# Antibody Fv variants against a DUF2922 domain-containing protein

Target, DUF2922 domain-containing protein: MPTTKTLRLTFVTSDNKKASINVPEAAGDLEEVQVRDAMDKIANANVFERKGVDLYTKAQSAQYIERTTTSVFNDSKSM

Starting Fv, numbered sequentially along each chain: VH: QVQLVQSGAEVKKPGSSVKVSCKASGGSFSGYLIGWVRQAPGQGLEWMGVIFPNNGSADYPQRFQGRVTITADESTATAYMELRSLRSDDTAVYYCARRPLLIILRPYADYWGQGTLVTVSS VL: DIQMTQSPSSLSASVGDRVTITCRASDMSGYYLNWYQHKPGEAPKLLIYSASKLYTGVPSRFSGSGSGTDFTLTINNLQPEDFATYYCQQYFLIRSSFGGGTKVEIK

This is the structural model for those sequences.
């Protein structure tokens, strides 16, 4: 049960580096066009800045990240 | 089950400042905006501003620009709203709320704190 | 800042009535429109999001409609628990504002 699915949105910054937004528990069935449209809305708004750098100027990539945790042992429950 | 728990009621003198906290339990701030809203007696809901804790970006409406600072600490899942140079018409119930960055990216869930009464009197 | 004009500011109605509340925004480009119910001593409760979508757990007698700059909240078959103040809100990313509210009172 401890599987989580995060959508990572990666943008180009105004100084040509990368910045990401991680969206935990994202909708699971988003198609490329839906994700591109969401990222374009964030980029076109251009409201996020840090230390003089605009963070989300252009969409670059998006990926789903799944994490599965398999316990090998856990002594905290034997107490 | 996400709960937003705010700090307790405060009584303040004009000219002072107040800092209200909002702590998320049973959830996180990752990928969410934390907004602040107040209601003075006999008045409507008033937007005070917001923070996106992931990158620290904050925004405030013009009438609060310069008097309000909203901050967040992701490690403790706590947001703060500080209102400076208090006047008697700042007496209100202050609410924090957590909302998604964009609706399409996750199922919409809108959680509110219980409210914090701040009374400003001479 | 986007201005939200909500009307009427108050209305009186009886149980069973159909009531309509309107909200006009000065600009809705890229913005979402929500409707909230607010009762004294409680936090606001979301009713409608994205202009017309019913939030989970909200009775179907509430509905929202509209697009562009003109929006409507409709309450069919008004119930005793529906006497409250209703607010429209627009938001997009870090921008938001509320309408002035509509108090729905028992006649």
């Amino acid at each position: 049960m401890p599987t989580t699915k995060t959508l990572r949105l990666t943008f180009v910054t105004s100084d040509n580096k990368k910045a990401s937004i991680n969206v935990p528990e994202a909708a699971g069935d988003l198609e490329e066009v839906q994700v591109r449209d969401a990222m374009d809305k964030i980029a076109n708004a251009n409201v996020f800045e840090r230390k003089g750098v605009d963070l989300y100027t252009k969409a670059q990539s998006a990926q789903y990240i799944e994490r599965t945790t398999t316990s090998v042992f856990n002594d905290s429950k034997s107490m | 089950q996400v709960q937003l728990v705010q700090s307790g009621a405060e009584v303040k003198k004009p000219g002072s400042s107040v800092k209200v906290s909002c702590k998320a339990s049973g959830g996180s701030f990752s990928g969410y905006l934390i907004g602040w809203v107040r209601q003075a007696p006999g008045q409507g809901l008033e937007w005070m501003g917001v923070i996106f804790p992931n990158n620290g970006s904050a925004d405030y409406p013009q009438r609060f620009q310069g008097r309000v600072t909203i901050t967040a600490d992701e490690s403790t899942a706590t947001a703060y709203m500080e209102l400076r140079s208090l006047r008697s018409d700042d007496t209100a119930v202050y609410y924090c709320a957590r909302r998604p960055l964009l609706i399409i990216l996750r199922p919409y869930a809108d959680y509110w704190g219980q409210g914090t009464l701040v009374t400003v009197s001479s | 800042d986007i201005q939200m004009t909500q009307s009427p500011s108050s209305l009186s109605a009886s149980v069973g009535d159909r009531v309509t509340i309107t909200c006009r925004a000065s600009d809705m480009s890229g913005y979402y429109l929500n409707w909230y119910q607010h009762k004294p001593g409680e936090a606001p409760k979301l009713l409608i999001y994205s202009a017309s979508k019913l939030y989970t757990g909200v009775p179907s007698r509430f509905s929202g409609s509209g697009s562009g700059t003109d929006f409507t909240l409709t309450i069919n078959n008004l119930q005793p628990e529906d006497f409250a103040t209703y607010y429209c809100q627009q938001y997009f990313l870090i921008r938001s504002s509320f309408g002035g509210g509509t108090k729905v009172e028992i006649k």

All structures and binding outcomes were predicted by computation, and no affinity was measured.

## VH p.Arg106Gln, VL p.Ser29Gly and VL p.Ile94Leu

Predicted affinity decreased sharply, and the starting design remained the incumbent. VH Arg106, in CDR-H3, had packed against target Val23 and hydrogen-bonded to the Pro24 backbone. VL Ile94, in CDR-L3, had met target Val47 and Phe48, while VL Ser29 had no stable contact. The variant could not be placed reliably, leaving the cause unresolved.

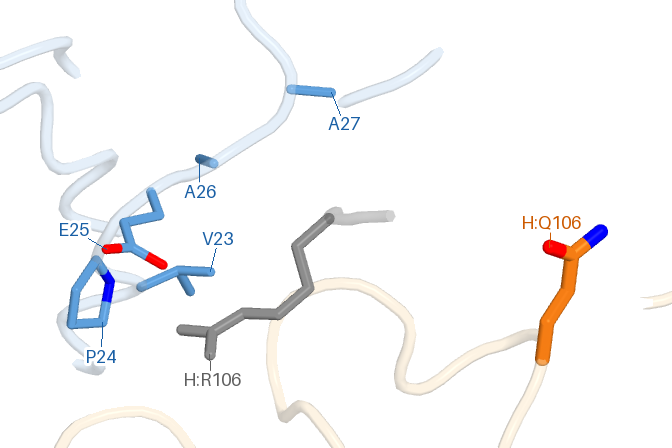
VH p.Arg106Gln overlaid on the earlier pose near target Val23 to Ala27, with the old side chain gray, the new orange and the target blue. Only one of the repeated predictions is pictured each time, with dashes for its possible hydrogen bonds; the description keeps to bonds found in a majority of the models.

## VH p.Arg106Gln and VH p.Tyr108Asn

A predicted gain made this variant the incumbent. VH Gln106 kept both arginine contacts, suggesting that a neutral hydrogen-bond donor sufficed. Neither residue at VH 108 engaged the target steadily. VH Tyr32 replaced VH Ser30 against target Pro24 and hydrogen-bonded to Glu25, while VH Pro107 reached target Ala27. Neither edit could be credited alone.

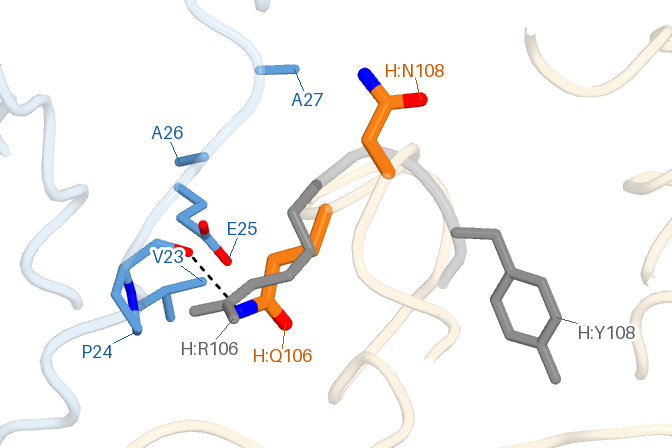
VH p.Arg106Gln and p.Tyr108Asn with target Val23 to Ala27.

## VH p.Ser57Ala and VL p.Ile94Val

Predicted affinity was essentially unchanged, and the incumbent stayed. In CDR-H2, VH Ala57 lay against target Phe48 as serine had. VL Val94, one carbon smaller than isoleucine, still covered target Val47 and Phe48. This hydrophobic loop apparently tolerated modest trimming of its partners.

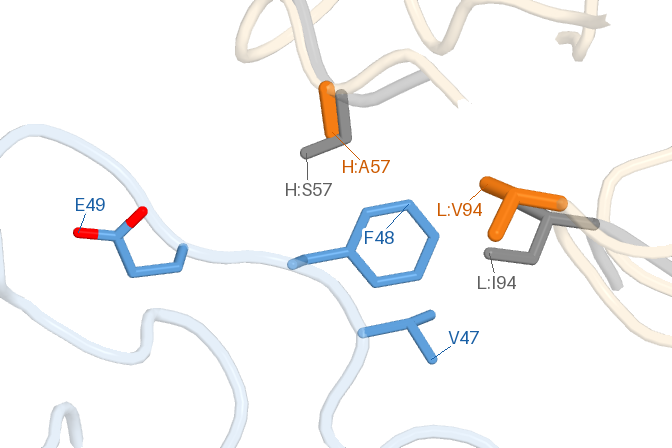
VL p.Ile94Val and VH p.Ser57Ala with target Val47, Phe48 and Glu49.

## VH p.Arg98Tyr and VL p.Leu93Pro

This variant was expected to be a weaker binder and was discarded. Tyrosine at VH 98, at the base of CDR-H3, lost arginine's salt bridge to target Glu25. VL 93 shifted from target Ile42 to Ala45, Val47 and Phe48. A new hydrogen bond from VH Tyr111 to target Glu25 may have been a poor substitute for the charge pair, although proline could also have constrained CDR-L3.

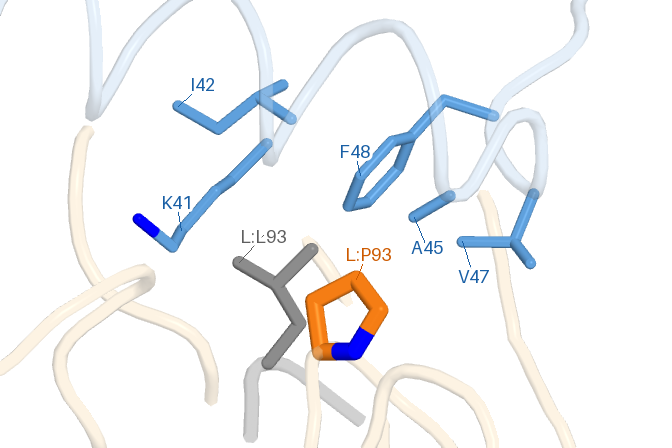
VL p.Leu93Pro with target Lys41, Ile42, Ala45, Val47 and Phe48.

## VH p.Leu102Val, VH p.Leu105Ser and VH p.Gln106Ile

These CDR-H3 edits brought a large predicted loss and were dropped. VH Val102 preserved packing on target Ala38 and Ile42. VH Leu105 had packed on target Ala38 and formed a backbone hydrogen bond with Ala27, whereas serine only grazed Ala27. VH Ile106, lacking a side-chain donor, traded target Val23 and the Pro24 hydrogen bond for Ala26. Losing both anchors plausibly loosened the loop.

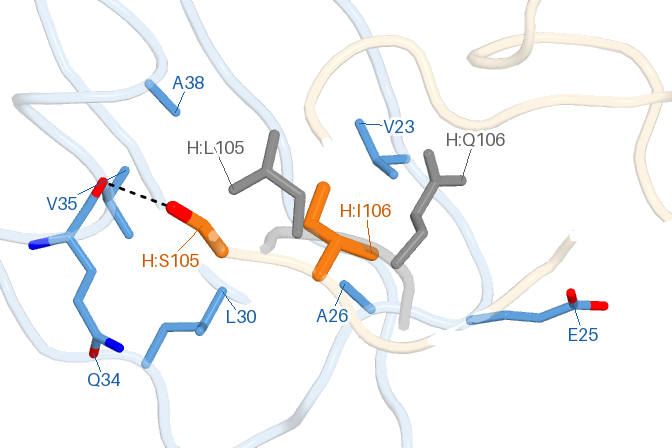
VH p.Leu105Ser and p.Gln106Ile with target Val23, Glu25, Ala26, Leu30 and Ala38.

## VH p.Ser57Gly and VH p.Leu102Tyr

Neither a gain nor a loss was predicted, so the incumbent stood. VH Gly57 kept little of serine's contact with target Phe48. VH Tyr102 stayed on the target helix at Ala38 but exchanged Ile42 for Lys41, suggesting room for an aromatic ring there.

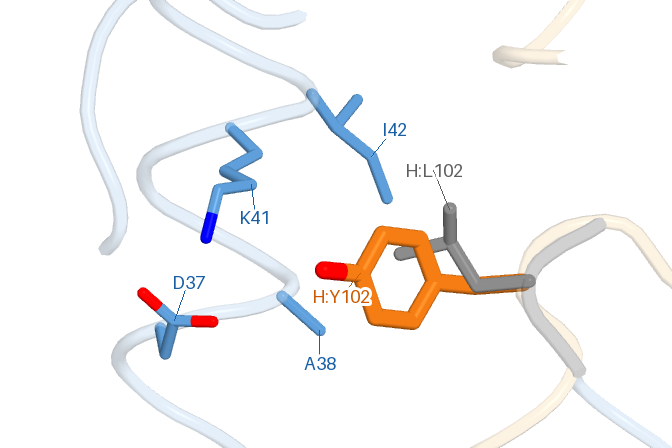
VH p.Leu102Tyr with target Asp37, Ala38, Lys41 and Ile42.

## VH p.Leu101Ala and VH p.Leu102Phe

A much weaker binder was predicted, and neither edit was kept. Alanine at VH 101 lost leucine's packing on target Ile21. VH Phe102 retained target Ile42 but lost Ala38, while VH Leu105 picked up target Leu7 and Leu30. Since tyrosine had been tolerated at VH 102, the shortened VH 101 was the likelier cause, though it was not tested alone.

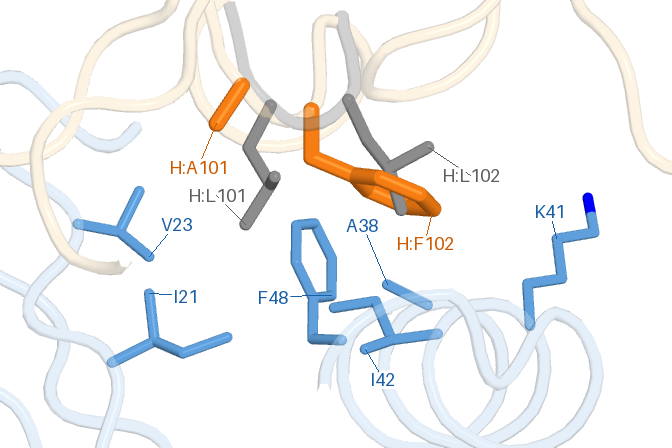
VH p.Leu102Phe and p.Leu101Ala with target Ile21, Val23, Ala38, Lys41, Ile42 and Phe48.

## VH p.Tyr32Ser and VH p.Leu105Met

Predicted affinity decreased, leaving the incumbent in place. In CDR-H1, VH Ser32 lost tyrosine's contacts with target Pro24 and Glu25. VH Met105 kept leucine's contacts and added target Leu9, and VH Ser30 and Gly31 gained hydrogen bonds to the target Asn22 backbone. These additions seemingly did not replace an aromatic ring stacked on proline.

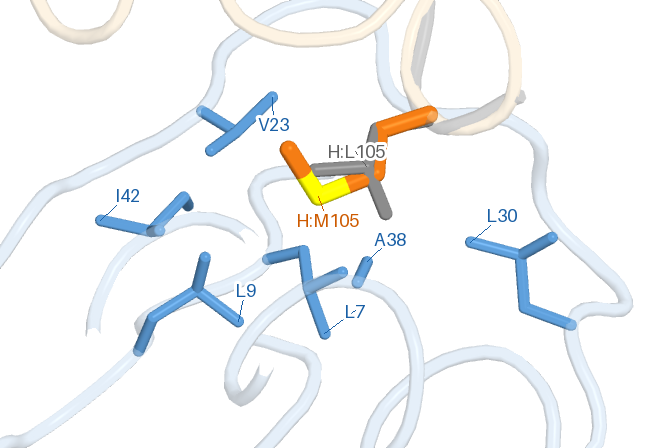
VH p.Leu105Met with target Leu7, Leu9, Val23, Leu30, Ala38 and Ile42.

## VH p.Tyr32Phe and VH p.Ile104Leu

The variant was expected to bind about as well as the incumbent and was not adopted. VH Phe32 lost the hydrogen bond to target Glu25 but packed on both Pro24 and Glu25, suggesting that the ring mattered more than the hydroxyl. In CDR-H3, VH Leu104 rested on target Leu30 and Gln34, which isoleucine had only brushed.

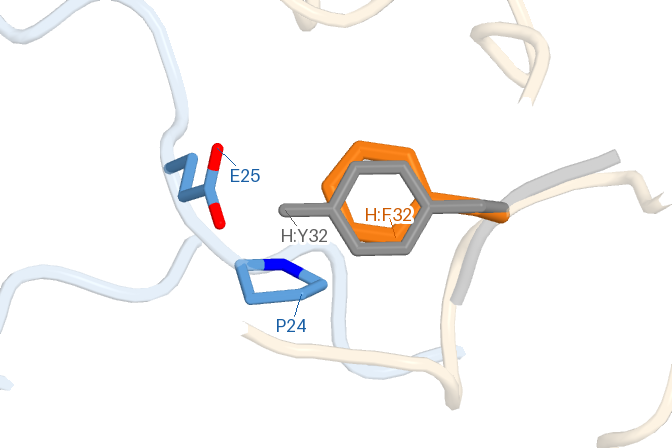
VH p.Tyr32Phe with target Pro24 and Glu25.

## VH p.Tyr32Glu and VH p.Ile104Thr

The result was a predicted loss, and both edits were discarded. VH Glu32 still met target Pro24 but lost the hydrogen bond to Glu25, whose like charge may have repelled it. The smaller, more polar VH Thr104 kept only a marginal contact with target Leu30. New contacts from VH Phe52 and Asn54 to target Tyr56 apparently did not compensate.

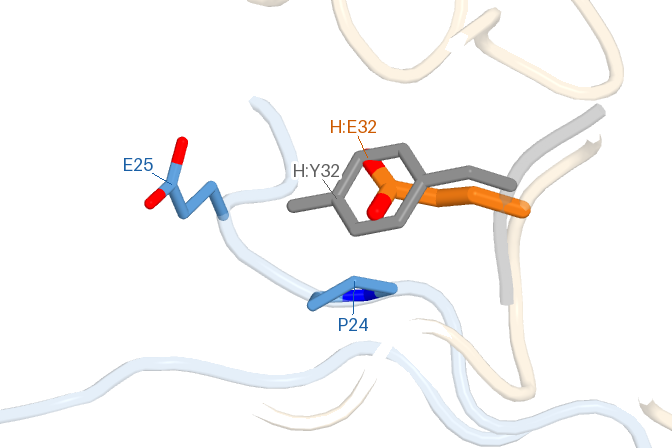
VH p.Tyr32Glu with target Pro24 and Glu25.

## VH p.Ser28Thr, VH p.Tyr32Phe and VH p.Ile103Met

Predicted affinity increased, and all three edits entered the incumbent. VH Thr28 lightly touched target Pro24, where serine had made no stable contact. VH Phe32 again replaced the hydrogen bond to target Glu25 with packing. Neither residue at VH 103 contacted the target steadily. These small differences did not clearly explain the gain.

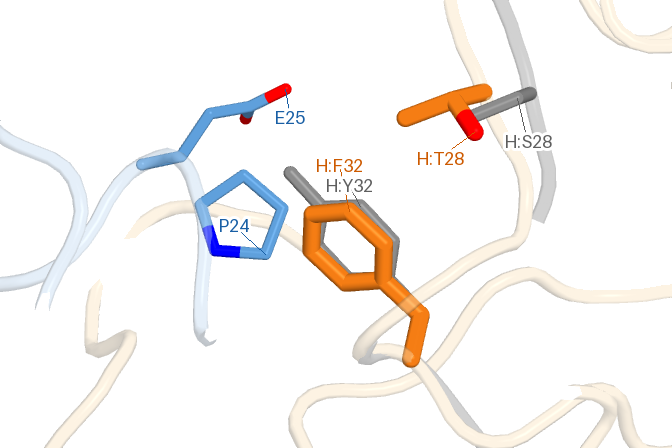
VH p.Tyr32Phe and p.Ser28Thr with target Pro24 and Glu25.

## VH p.Phe52Glu, VH p.Tyr111Val and VL p.Phe92Val

Weaker binding was predicted, and the incumbent was retained. VH Phe52, in CDR-H2, had bridged target Ile21, Phe48 and Tyr56, but glutamate reached only Phe48. VH 111 lost a slight contact with target Glu25, and VL 92 lost its packing on target Lys41 and Ala45. Removing three aromatic rings probably left nonpolar surface uncovered.

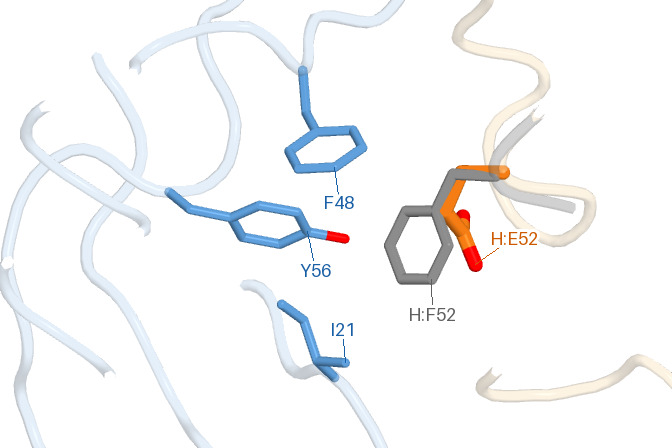
VH p.Phe52Glu with target Ile21, Phe48 and Tyr56.

## VH p.Asn55Ser and VL p.Ile94Leu

Expected to be a stronger binder, this variant became the incumbent. VH Asn55 had packed on target Leu55 and hydrogen-bonded to Tyr56, whereas serine lay against Phe48. Hydrogen bonds appeared from the VH Asn54 backbone to target Arg50 and from VH Ser57 to the target Glu49 backbone, suggesting that CDR-H2 had settled closer to that loop. VL Leu94 kept target Val47 and Phe48, and VL Leu93 gained Phe48. The two edits' contributions were not separated.

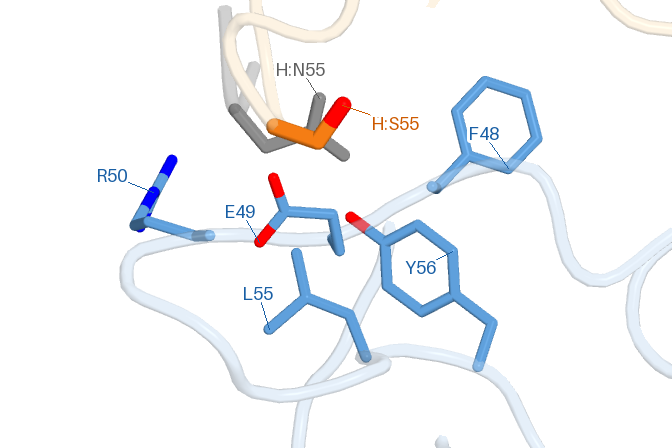
VH p.Asn55Ser with target Phe48, Glu49, Arg50, Leu55 and Tyr56.

## VH p.Pro107Asp and VL p.Leu93Met

A predicted loss ruled out this pair. VL Met93 added target Lys41 and Ile42 to leucine's contact with Phe48, but VH Asp107 lost proline's packing on target Ala27. Replacing a rigid ring with a charged side chain may have unsettled CDR-H3.

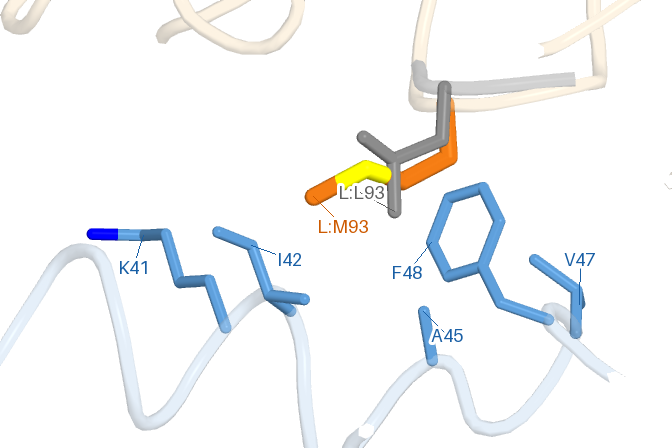
VL p.Leu93Met with target Lys41, Ile42, Ala45, Val47 and Phe48.

## VH p.Ser55Pro and VH p.Leu105Phe

Predicted affinity decreased, and neither edit was carried forward. VH Phe105 kept leucine's contacts and added target Leu7, Leu9, Val23 and Leu30. VH Pro55, however, moved from target Phe48 to Leu55, and CDR-H2 lost its hydrogen bonds to target Glu49 and Arg50 and its packing on Tyr56. Proline may have distorted that loop, outweighing any benefit of filling the pocket.

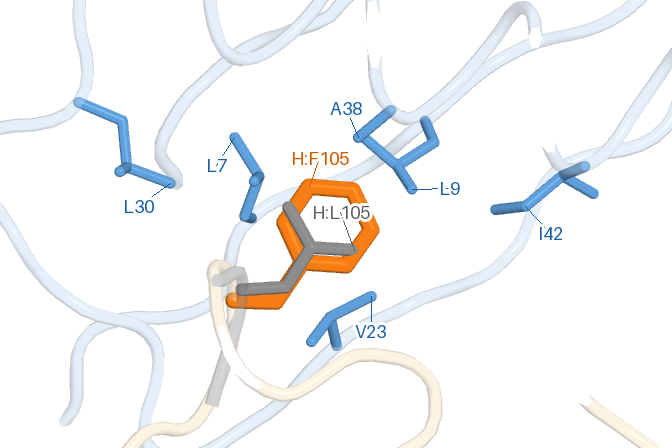
VH p.Leu105Phe with target Leu7, Leu9, Val23, Leu30, Ala38 and Ile42.

## VH p.Gly31Ala and VH p.Phe52Asp

This variant was expected to be a far weaker binder and was set aside. VH Ala31 packed on target Pro24, which glycine had only skimmed. VH Asp52 kept target Phe48 but lost Ile21 and Tyr56, and VH Ser55 lost Phe48. As with glutamate, a carboxylate seemed ill suited to this hydrophobic patch.

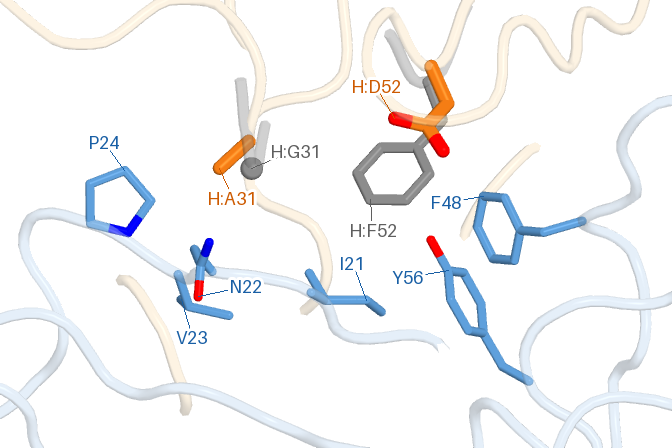
VH p.Phe52Asp and p.Gly31Ala with target Ile21 to Pro24, Phe48 and Tyr56.

## VH p.Phe52Tyr and VH p.Pro107Trp

The predicted loss was large, and the incumbent stayed. VH Tyr52 retained target Phe48 and Tyr56 but lost Ile21, while VH Trp107 still met target Ala27. Packing also disappeared between VH Phe32, Ser55 and Leu101 and target Glu25, Phe48 and Ile42, respectively. The added hydroxyl or the bulky indole may have shifted the whole interface.

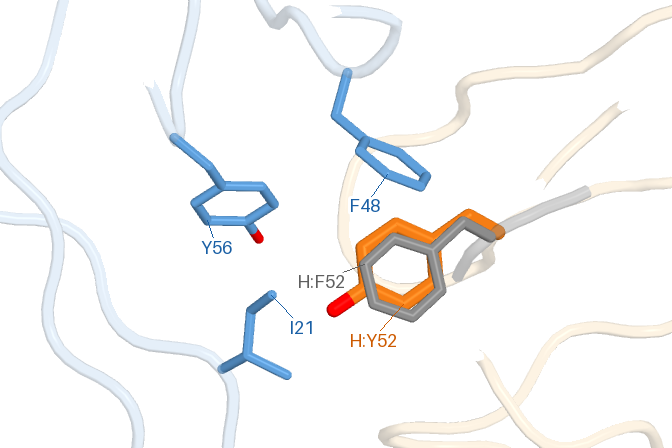
VH p.Phe52Tyr with target Ile21, Phe48 and Tyr56.

## The final design and the target's preferences

The best design carried VH p.Ser28Thr, p.Tyr32Phe, p.Asn55Ser, p.Ile103Met, p.Arg106Gln and p.Tyr108Asn, with VL p.Ile94Leu. Its interface was confidently modelled, and its predicted gain over the start was large.

Final Fv: VH: QVQLVQSGAEVKKPGSSVKVSCKASGGTFSGFLIGWVRQAPGQGLEWMGVIFPNSGSADYPQRFQGRVTITADESTATAYMELRSLRSDDTAVYYCARRPLLMILQPNADYWGQGTLVTVSS VL: DIQMTQSPSSLSASVGDRVTITCRASDMSGYYLNWYQHKPGEAPKLLIYSASKLYTGVPSRFSGSGSGTDFTLTINNLQPEDFATYYCQQYFLLRSSFGGGTKVEIK

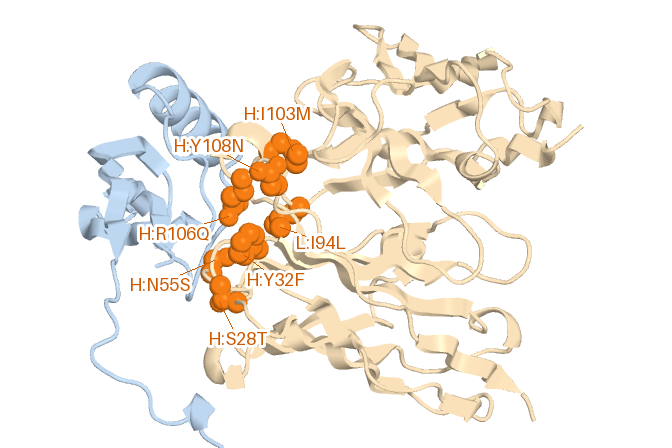
The final complex, with the target pale blue, the binder pale orange and side chains differing from the start as orange spheres.

Although edits were never tested singly, the predictions favored hydrophobic coverage of the target's strands and helix: VH Phe52 and Leu101 on Ile21, VH Leu102 and Leu105 on Ala38, and VL Phe92 on Lys41 and Ala45. The target loop from Val47 to Arg50 suited aliphatic residues at VL 93 and 94 and small polar residues in CDR-H2. Target Val23 to Ala27 favored an aromatic ring at VH 32, arginine at VH 98 opposite Glu25, a hydrogen-bond donor at VH 106 and proline at VH 107.

The predictions disfavored variants with acidic residues at VH 32, 52 or 107, truncated side chains at VH 32, 101 or 105, or proline at VH 55 or VL 93. Every replacement of VH Phe52 lost target Ile21 and accompanied a predicted loss. Extra packing at VH 105 or VL 93 did not rescue variants that gave up established contacts elsewhere.